# Nanobody substitutions at a helical face of a truncated hemoglobin

A lone arginine, set in a loop between helices, is the only basic residue in an otherwise acidic, polar and hydrophobic site on the target, a group 1 truncated hemoglobin. The binder is a nanobody (VHH). All structures and outcomes here come from computational prediction rather than experiment.

Target sequence: MMTRWLRYSLLCVLTLSACATTQPRQTLYEELGGQPGIEALVETMLSRIADDPRIVEHFARVNIVMLNERLVQKFCHVADGPCPDTAKSMAQAHQHMAIREDDFNALVEDLNWAMDQRNIPRRTQNRLLARLAAMHGEIVNH

Starting nanobody: QVQLQESGGGLVQPGGSLRLSCAASGTIKIHALMGWYRQAPGKERELVASILKKIGTYYAESVEGRFTISRDNVKNTLYLQMNSLKPEDTAMYYCRDYKSKSWGQGTQVTVSS

The two are predicted to dock like this:
């Protein structure tokens, strides 16, 4: 005869499994920590860029206040966050920087560094990079 | 939040120079992205210059070549060197710490003969 605690143990196992398997999948926006997480990521990335001699001169005379705001909006939109599409604004920012392919790789390395400093899981980092890579391919292939 | 205090404003003749300072109080350091704004009477506040760390400077077209933004992280202070001042530079000048979204209380610059 199974005891009452054995029945409760079976129910607890089933409920734990159901809660684990039925939990809503987070958006990339939520995985990045929402608006505050994205703001911190962009700040960390821009601070890293300022110390990166390979690319810092491309940001000379760039309105970094505006770039910060536009990067936050773009990352939010790309991550399925509650932000409007600002693709024209991002393209306008890139037109003023004259970025070459080798410089783009340095930007990606600085972003990766920033995501590591923010303790963003590798799976989440790869999701963001994949979406940003699709956008880069569209810009280059004009 | 970061408390910011501007100083160094005043009355100066056209062609003169002023150096504005923005000091943070308390234990909180000014953040990497800082800016100077100005507001003339009856106009909206406008960005004059910004700096990311000690490099990555930006200037509004109207002040390019005349103004220089800089920072001293030891003194926890942001600066704006203003040369070749013109009457149209007359405004209240504010510093901003972008991350904390803090403003200073402003310092008046008046350029007149």
């Amino acid at each position: 005869m199974m005891t009452r605690w054995l029945r409760y143990s079976l129910l607890c196992v089933l409920t734990l499994s159901a809660c684990a398997t039925t939990q809503p999948r987070q958006t990339l926006y939520e995985e990045l920590g929402g608006q505050p997480g994205i703001e911190a990521l962009v700040e960390t990335m821009l601070s890293r860029i300022a110390d990166d001699p390979r690319i810092v001169e491309h940001f000379a005379r760039v309105n970094i206040v505006m770039l910060n705001e536009r990067l936050v909006q773009k990352f939010c939109h790309v991550a399925d966050g509650p932000c409007p599409d600002t693709a024209k604004s991002m393209a306008q920012a890139h037109q003023h920087m004259a970025i070459r392919e080798d410089d783009f790789n340095a930007l990606v390395e600085d972003l990766n560094w920033a995501m590591d400093q923010r303790n963003i899981p590798r799976r989440t980092q790869n999701r963001l990079l994949a979406r940003l890579a699709a956008m880069h391919g569209e810009i280059v292939n004009h | 939040q970061v408390q910011l205090q501007e100083s160094g404003g005043g009355l100066v003749q056209p062609g003169g120079s002023l150096r504005l300072s923005c000091a943070a109080s308390g234990t909180i350091k000014i953040h990497a992205l800082m800016g100077w704004y100005r507001q003339a009477p009856g106009k909206e506040r406008e960005l004059v210059a910004s700096i990311l760390k000690k490099i990555g400077t930006y200037y509004a077209e109207s002040v390019e070549g005349r103004f220089t933004i800089s920072r001293d992280n030891v003194k926890n202070t942001l600066y704006l060197q203003m040369n070749s001042l013109k009457p149209e530079d007359t405004a209240m000048y504010y510093c901003r710490d972008y991350k904390s979204k803090s403003w200073g209380q402003g310092t008046q610059v008046t350029v007149s003969s």

Numbering runs sequentially along each chain and follows no antibody scheme. In the starting model, CDR1 places Leu33 against target Ile64, Val65 and Asn68. In CDR2, Leu52 meets target Leu46, Ala50 and Ile64, while Lys53 pairs with target Asp51. In CDR3, Tyr98 hydrogen-bonds to target Glu69 and Lys99 pairs with target Glu43. Framework Glu64 forms a salt bridge with the loop arginine, target Arg61.

Each design is built on the best design so far and compared with it. Substitutions are always in the nanobody, and only those in a design that brings a predicted gain are carried forward.

## 1. L33I

L33I is predicted to be helpful and is carried forward. This CDR1 residue keeps its packing on target Ile64 and Asn68 but gives up Val65. Elsewhere, nanobody Lys53 gains a hydrogen bond to target Ser47, and nanobody Thr57 gains a backbone hydrogen bond to target Ala60. Since local packing shrinks, the benefit may come from the β-branched side chain seating the loops slightly differently.

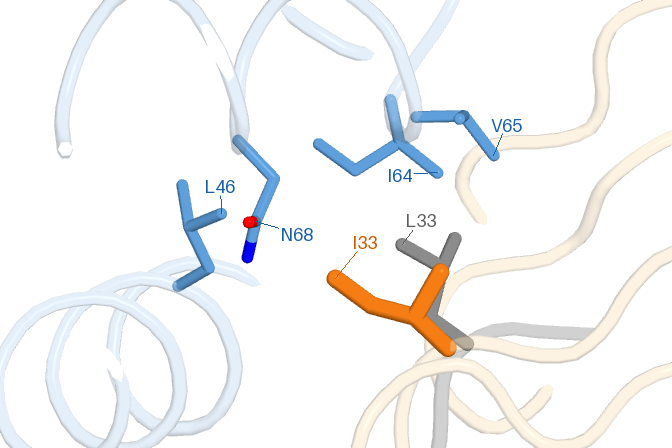
L33I beside target Leu46, Ile64, Val65 and Asn68, with the old side chain gray, the new one orange and target residues blue. Throughout, dashed lines are the polar contacts of just the one model drawn; only those that persist from model to model count as bonds in the text.

## 2. H31R

H31R is predicted to be harmless, with no advantage, and is not retained. In CDR1, His31 only grazes target Glu43, whereas arginine forms a salt bridge with it. Nanobody Ile33 also picks up target Leu46. The new charge pair may do little more than repay the cost of desolvating and ordering a long side chain.

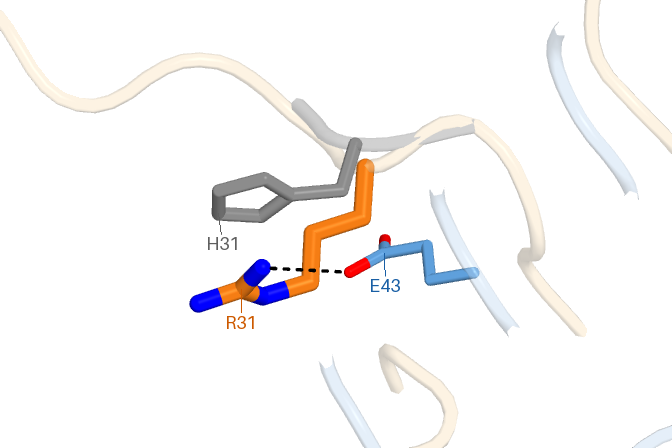
H31R beside target Glu43.

## 3. K99L

K99L brings a large predicted gain and joins the best design so far. Lys99 in CDR3 packs against target Glu43 and forms a salt bridge with it. Leucine gives up that bridge but lies against both Glu39 and Glu43, while nanobody Lys53 loses its hydrogen bond to target Ser47. Glutamates have nonpolar carbon stems beneath their charged tips, and covering those stems along the helix plausibly matters more here than pairing charges.

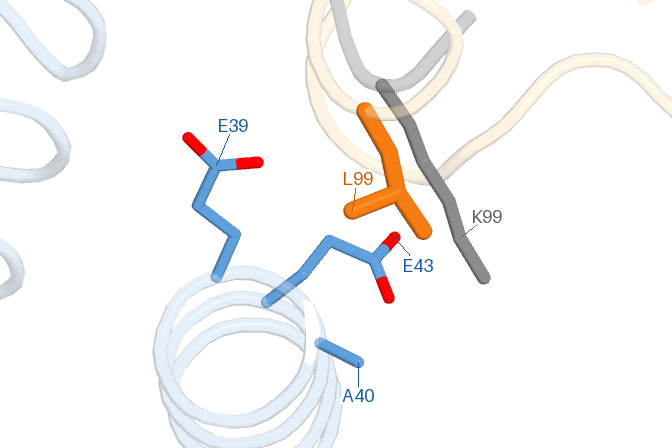
K99L beside target Glu39, Ala40 and Glu43.

## 4. K53T

K53T is predicted to be very harmful, so Lys53 stays. This CDR2 lysine lies along target Ser47 and Ala50 and ends in a salt bridge with Asp51. Threonine is short and uncharged, and keeps only a faint contact with Ala50. New packing of nanobody His31 on target Glu43 and Leu99 on target Ala40 does not compensate. The position appears to need reach, positive charge or both.

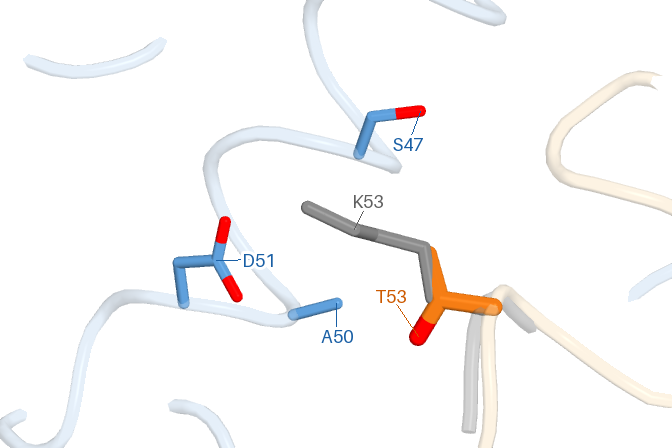
K53T beside target Ser47, Ala50 and Asp51.

## 5. Y58F

The prediction for Y58F is essentially unchanged, and Tyr58 remains. Either aromatic ring at this CDR2 position rests on Val62 and Asn63 in the target loop. The two residues differ only by a hydroxyl, which seems to contribute little.

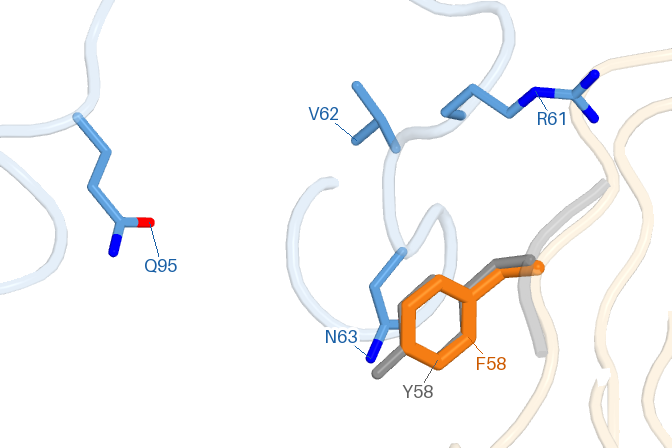
Y58F beside target Arg61, Val62 and Asn63.

## 6. T57Q

T57Q is predicted to be harmless but no improvement, and is left out. Thr57 in CDR2 makes only glancing contact with target Ala60 and Arg61, and the longer glutamine does the same. Neither side chain seems to find much to engage.

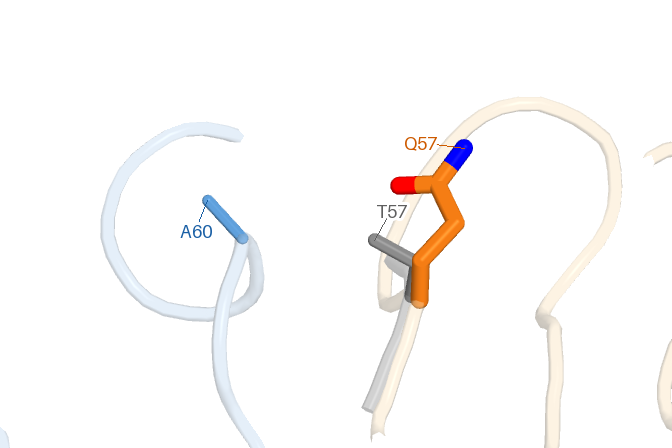
T57Q beside target Ala60.

## 7. A32D+G56L

Together, A32D+G56L give a predicted gain, and both are carried forward. In CDR2, Gly56 scarcely reaches the target, whereas leucine packs into a hydrophobic patch formed by target Ala50, Val56, Phe59 and Ile64. Neighboring nanobody Ile55 loses its contact with Ala50.

In CDR1, Asp32 keeps the backbone hydrogen bond that alanine makes to target Glu43, packs on Glu43 and Ser47, and hydrogen-bonds to Ser47. It also brings its negative charge close to that of Glu43. Nanobody Ile33 now packs on Glu43 as well. Filling the patch and adding a hydrogen bond are both reasonable explanations, and this design cannot separate them.

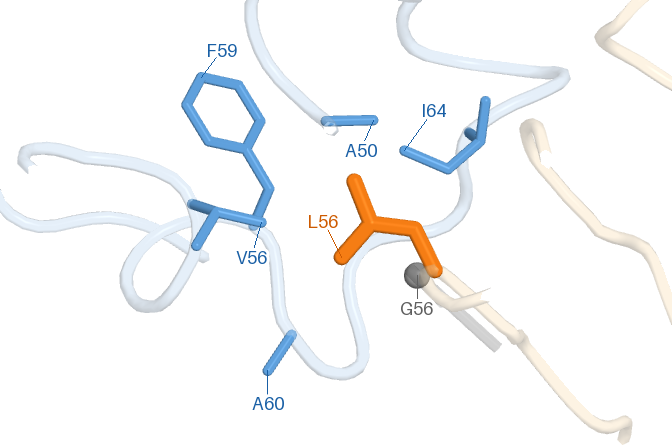
G56L beside target Ala50, Val56, Phe59 and Ile64.

## 8. S50Q+L52I

A large predicted loss follows S50Q+L52I, and the pair is discarded. Both positions are in CDR2. Nanobody Ser50 lightly contacts target Ile64 and Val65, while glutamine packs on both and hydrogen-bonds to Asn63 and the Ile64 backbone. Isoleucine at 52 keeps the leucine's partners, target Leu46, Ala50 and Ile64, and adds Ser47. Nanobody Tyr58 gains target Arg61, but Lys53 loses target Ala50. The mostly richer contacts do not explain the loss, and this design alone cannot assign it to either substitution.

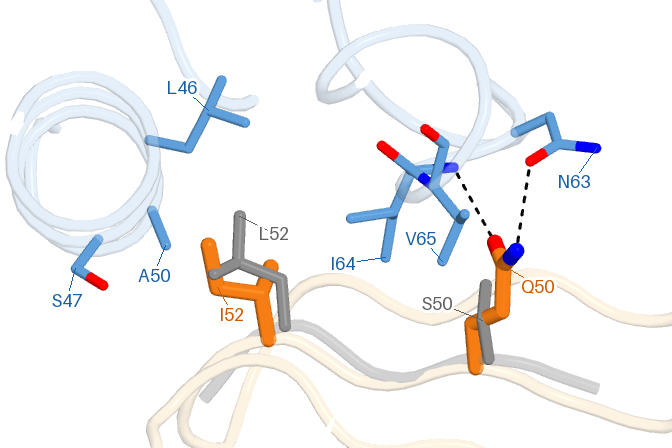
S50Q+L52I beside target Leu46, Ala50, Asn63, Ile64 and Val65.

## 9. L56V+L99G

L56V+L99G is predicted to be strongly harmful, and both leucines stay. Valine at nanobody position 56 only brushes target Ala50, Val56 and Phe59, and no longer reaches Ile64. Glycine at 99 gives up the packing on target Glu39, Ala40 and Glu43, leaving a trace of contact with Glu43. Nanobody Asp32 and Ile33 also stop packing on Glu43. Reduced nonpolar coverage is the likely cause, although the share of each position is unknown.

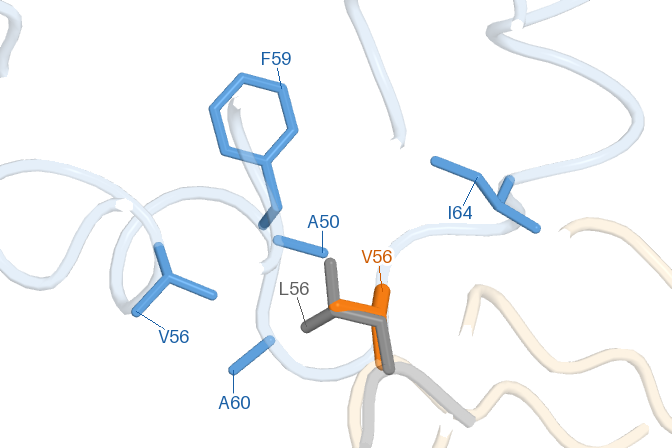
L56V beside target Ala50, Val56, Phe59 and Ile64.

## 10. H31S+I33L

In combination, H31S+I33L is predicted to be harmless, without gain, so His31 and Ile33 remain. Serine, like histidine, hardly engages target Glu43. Leucine at 33 keeps the backbone hydrogen bond to Glu43 and the packing on target Ile64 and Asn68, while trading Glu43 packing for Val65. The earlier advantage of isoleucine is not evident here, perhaps because the surroundings have changed or because H31S offsets it.

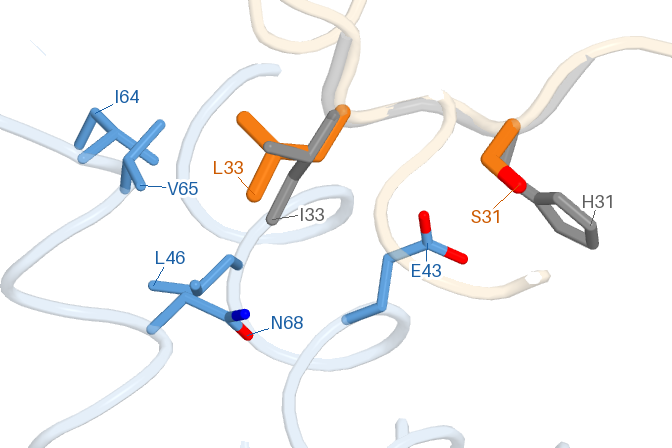
H31S+I33L beside target Glu43, Ile64, Val65 and Asn68.

## 11. K101M

K101M produces a large predicted loss and is dropped. In the best design so far, Lys101 in CDR3 forms a salt bridge with target Glu39. Methionine has similar length but no charge, and makes little contact with that glutamate. The charge therefore seems to be what counts, in contrast to position 99, where a nonpolar replacement for lysine is favored.

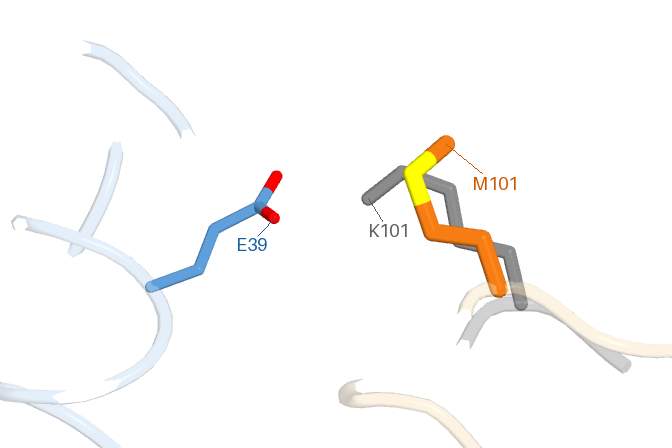
K101M beside target Glu39.

## 12. L52I

On its own, L52I is predicted to be very harmful, and Leu52 is kept. Both isomers pack on target Leu46, Ala50 and Ile64, so the change shows in their neighbors. Nanobody Ile33 shifts from target Ile64 to Leu46, Tyr58 gains target Ile64, and Lys53 again loses target Ala50. Branching closer to the backbone may disturb a tight fit. This substitution could account for the loss in design 8, which leaves the effect of S50Q unresolved.

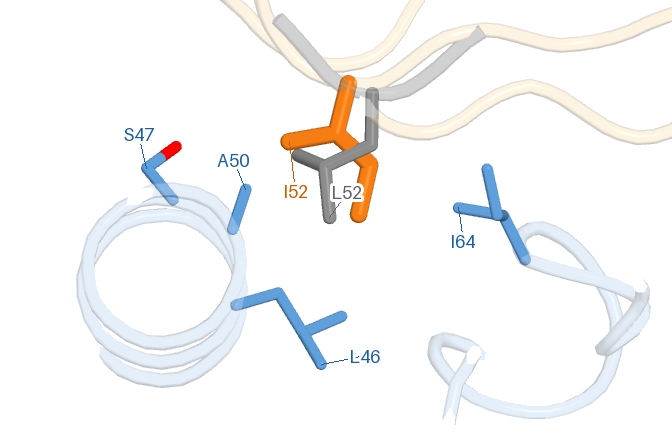
L52I beside target Leu46, Ser47, Ala50 and Ile64.

## 13. Y58N

Y58N is neutral in the prediction and is not adopted. Tyrosine packs on target Val62 and Asn63. Asparagine keeps the Asn63 contact and hydrogen-bonds to the backbone of Val62 and Ile64. Together with Y58F, this suggests that the target loop accepts either ring packing or polar bonds to its main chain.

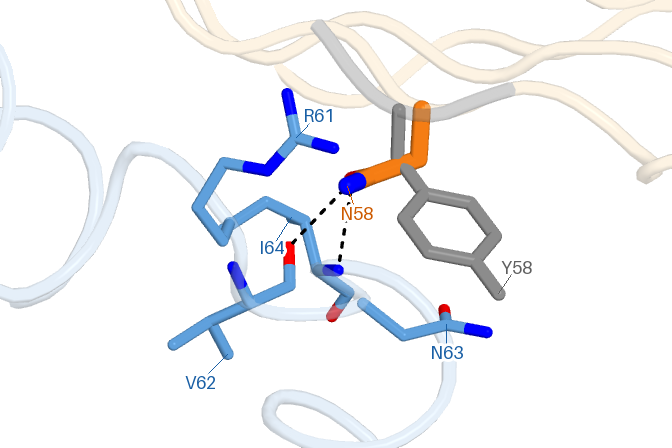
Y58N beside target Val62, Asn63 and Ile64.

## 14. L52Y+Y98N

L52Y+Y98N gives a large predicted loss and is set aside. The model cannot place this nanobody reliably, so new contacts are unknown. Tyrosine may be too bulky for the space Leu52 fills among target Leu46, Ala50 and Ile64. In CDR3, asparagine is probably too short to reproduce Tyr98's packing on target Val65, Asn68 and Glu69 or its hydrogen bond to Glu69. Either substitution could be responsible.

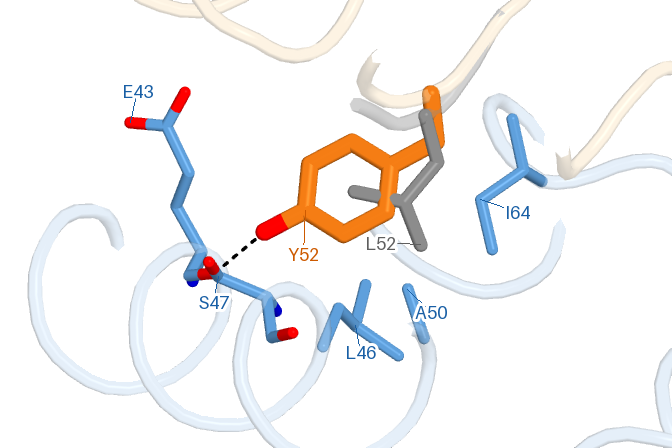
L52Y beside target Leu46, Ser47, Ala50 and Ile64.

## 15. S50R

S50R is predicted to be severely harmful, and nanobody Ser50 stays. The serine sits just at the edge of contact with target Ile64 and Val65, and with arginine no dependable binding arrangement emerges. A long, charged side chain probably suits neither the available space nor these nonpolar neighbors. Light contact evidently does not guarantee that a position is free to vary.

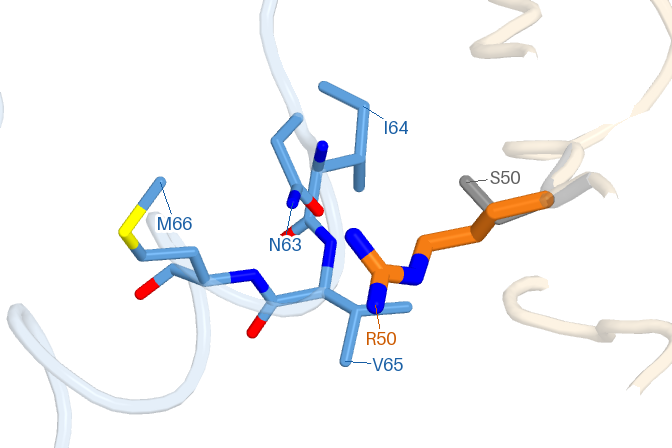
S50R laid onto the earlier design's pose, beside target Asn63, Ile64 and Val65.

## 16. L52F

For L52F the predicted loss is large, and the substitution is not kept. Leucine's packing on target Leu46, Ala50 and Ile64 gives way to an uncertain placement of the nanobody. Phenylalanine and isoleucine are both hydrophobic, yet each fares poorly as a single substitution, which points to shape as the constraint at 52.

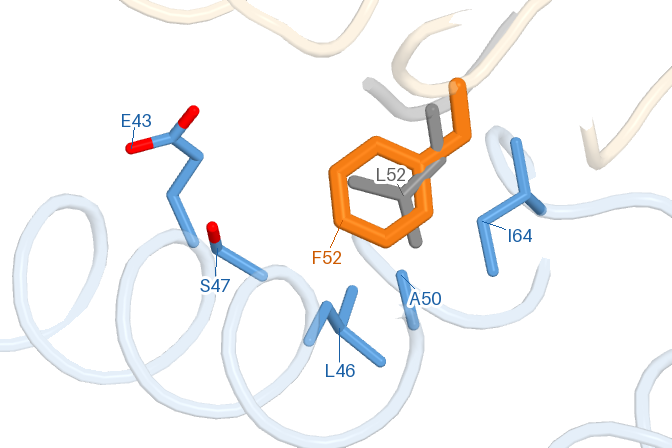
L52F beside target Leu46, Ser47, Ala50 and Ile64.

## 17. S50F+L52R

S50F+L52R is predicted to be highly harmful and is abandoned. The modelled complex is too uncertain to yield contacts. Phenylalanine adds bulk where serine skims target Ile64 and Val65, and arginine introduces a charge where leucine meets target Leu46, Ala50 and Ile64. Crowding or a buried charge would fit earlier results at these positions, but neither substitution is isolated.

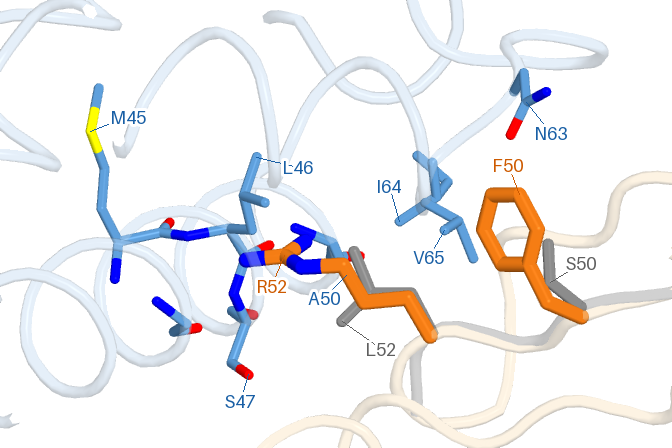
S50F+L52R laid onto the earlier design's pose, beside target Leu46, Ala50, Ile64 and Val65.

## 18. D32F+L99P

D32F+L99P incurs a large predicted loss, and neither substitution is retained. Phenylalanine at 32 packs on target Glu43, Leu46 and Asn68 and removes the like-charge pairing, but it loses the hydrogen bonds to Glu43 and Ser47. Proline at 99 barely reaches Glu43, gives up target Glu39 and Ala40, and may constrain the CDR3 backbone. Nanobody Ile33 also loses its packing on Glu43. Lost hydrogen bonds and lost packing could each contribute.

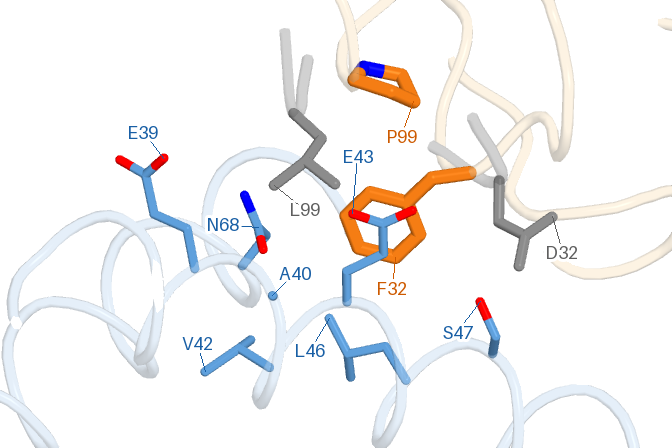
D32F+L99P beside target Glu39, Ala40, Glu43, Leu46, Ser47 and Asn68.

## The best design and what the target favors

The best design overall is design 7, which carries A32D+L33I+G56L+K99L. It shows a large predicted gain over the starting nanobody, and its interface is modelled with confidence.

Final nanobody: QVQLQESGGGLVQPGGSLRLSCAASGTIKIHDIMGWYRQAPGKERELVASILKKILTYYAESVEGRFTISRDNVKNTLYLQMNSLKPEDTAMYYCRDYLSKSWGQGTQVTVSS

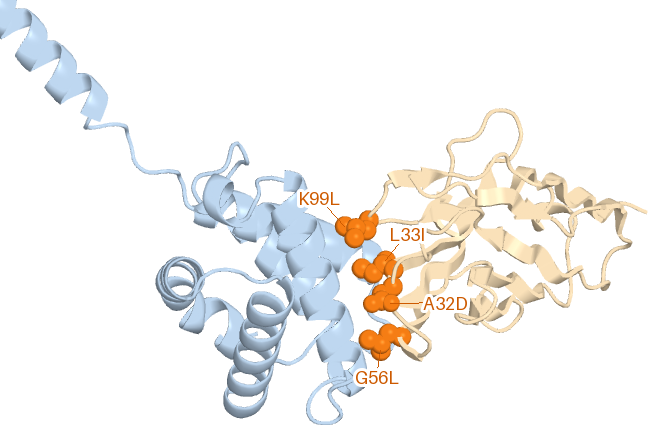
The whole final complex, with the target pale blue, the nanobody pale orange and side chains that differ from the start shown as orange spheres.

The predictions favor aliphatic side chains of the right shape. Nanobody position 52 needs leucine, among the residues tried, against target Leu46, Ala50 and Ile64. Leucine at 99 is preferred to lysine along target Glu39, Ala40 and Glu43, and position 33 takes isoleucine or, in one combination, leucine. Leu56 on the patch around target Phe59 and Asp32 beside target Ser47 are favored as a pair.

Positive charge is favored at specific places: Lys53 facing target Asp51, and Lys101 facing target Glu39. Salt bridges to Glu43 from position 31 or 99 show no advantage. Nanobody Tyr98 and Glu64 also belong to the modelled interface, though neither is tested alone, while positions 31, 57 and 58 tolerate the substitutions tried.

The predictions argue against replacing Leu52, even with its isomer, and against removing either paired lysine. They also disfavor arginine at nanobody position 50, where a small residue is the safer choice. With less certainty, because those substitutions come in pairs, they warn against shortening the leucines at 56 and 99.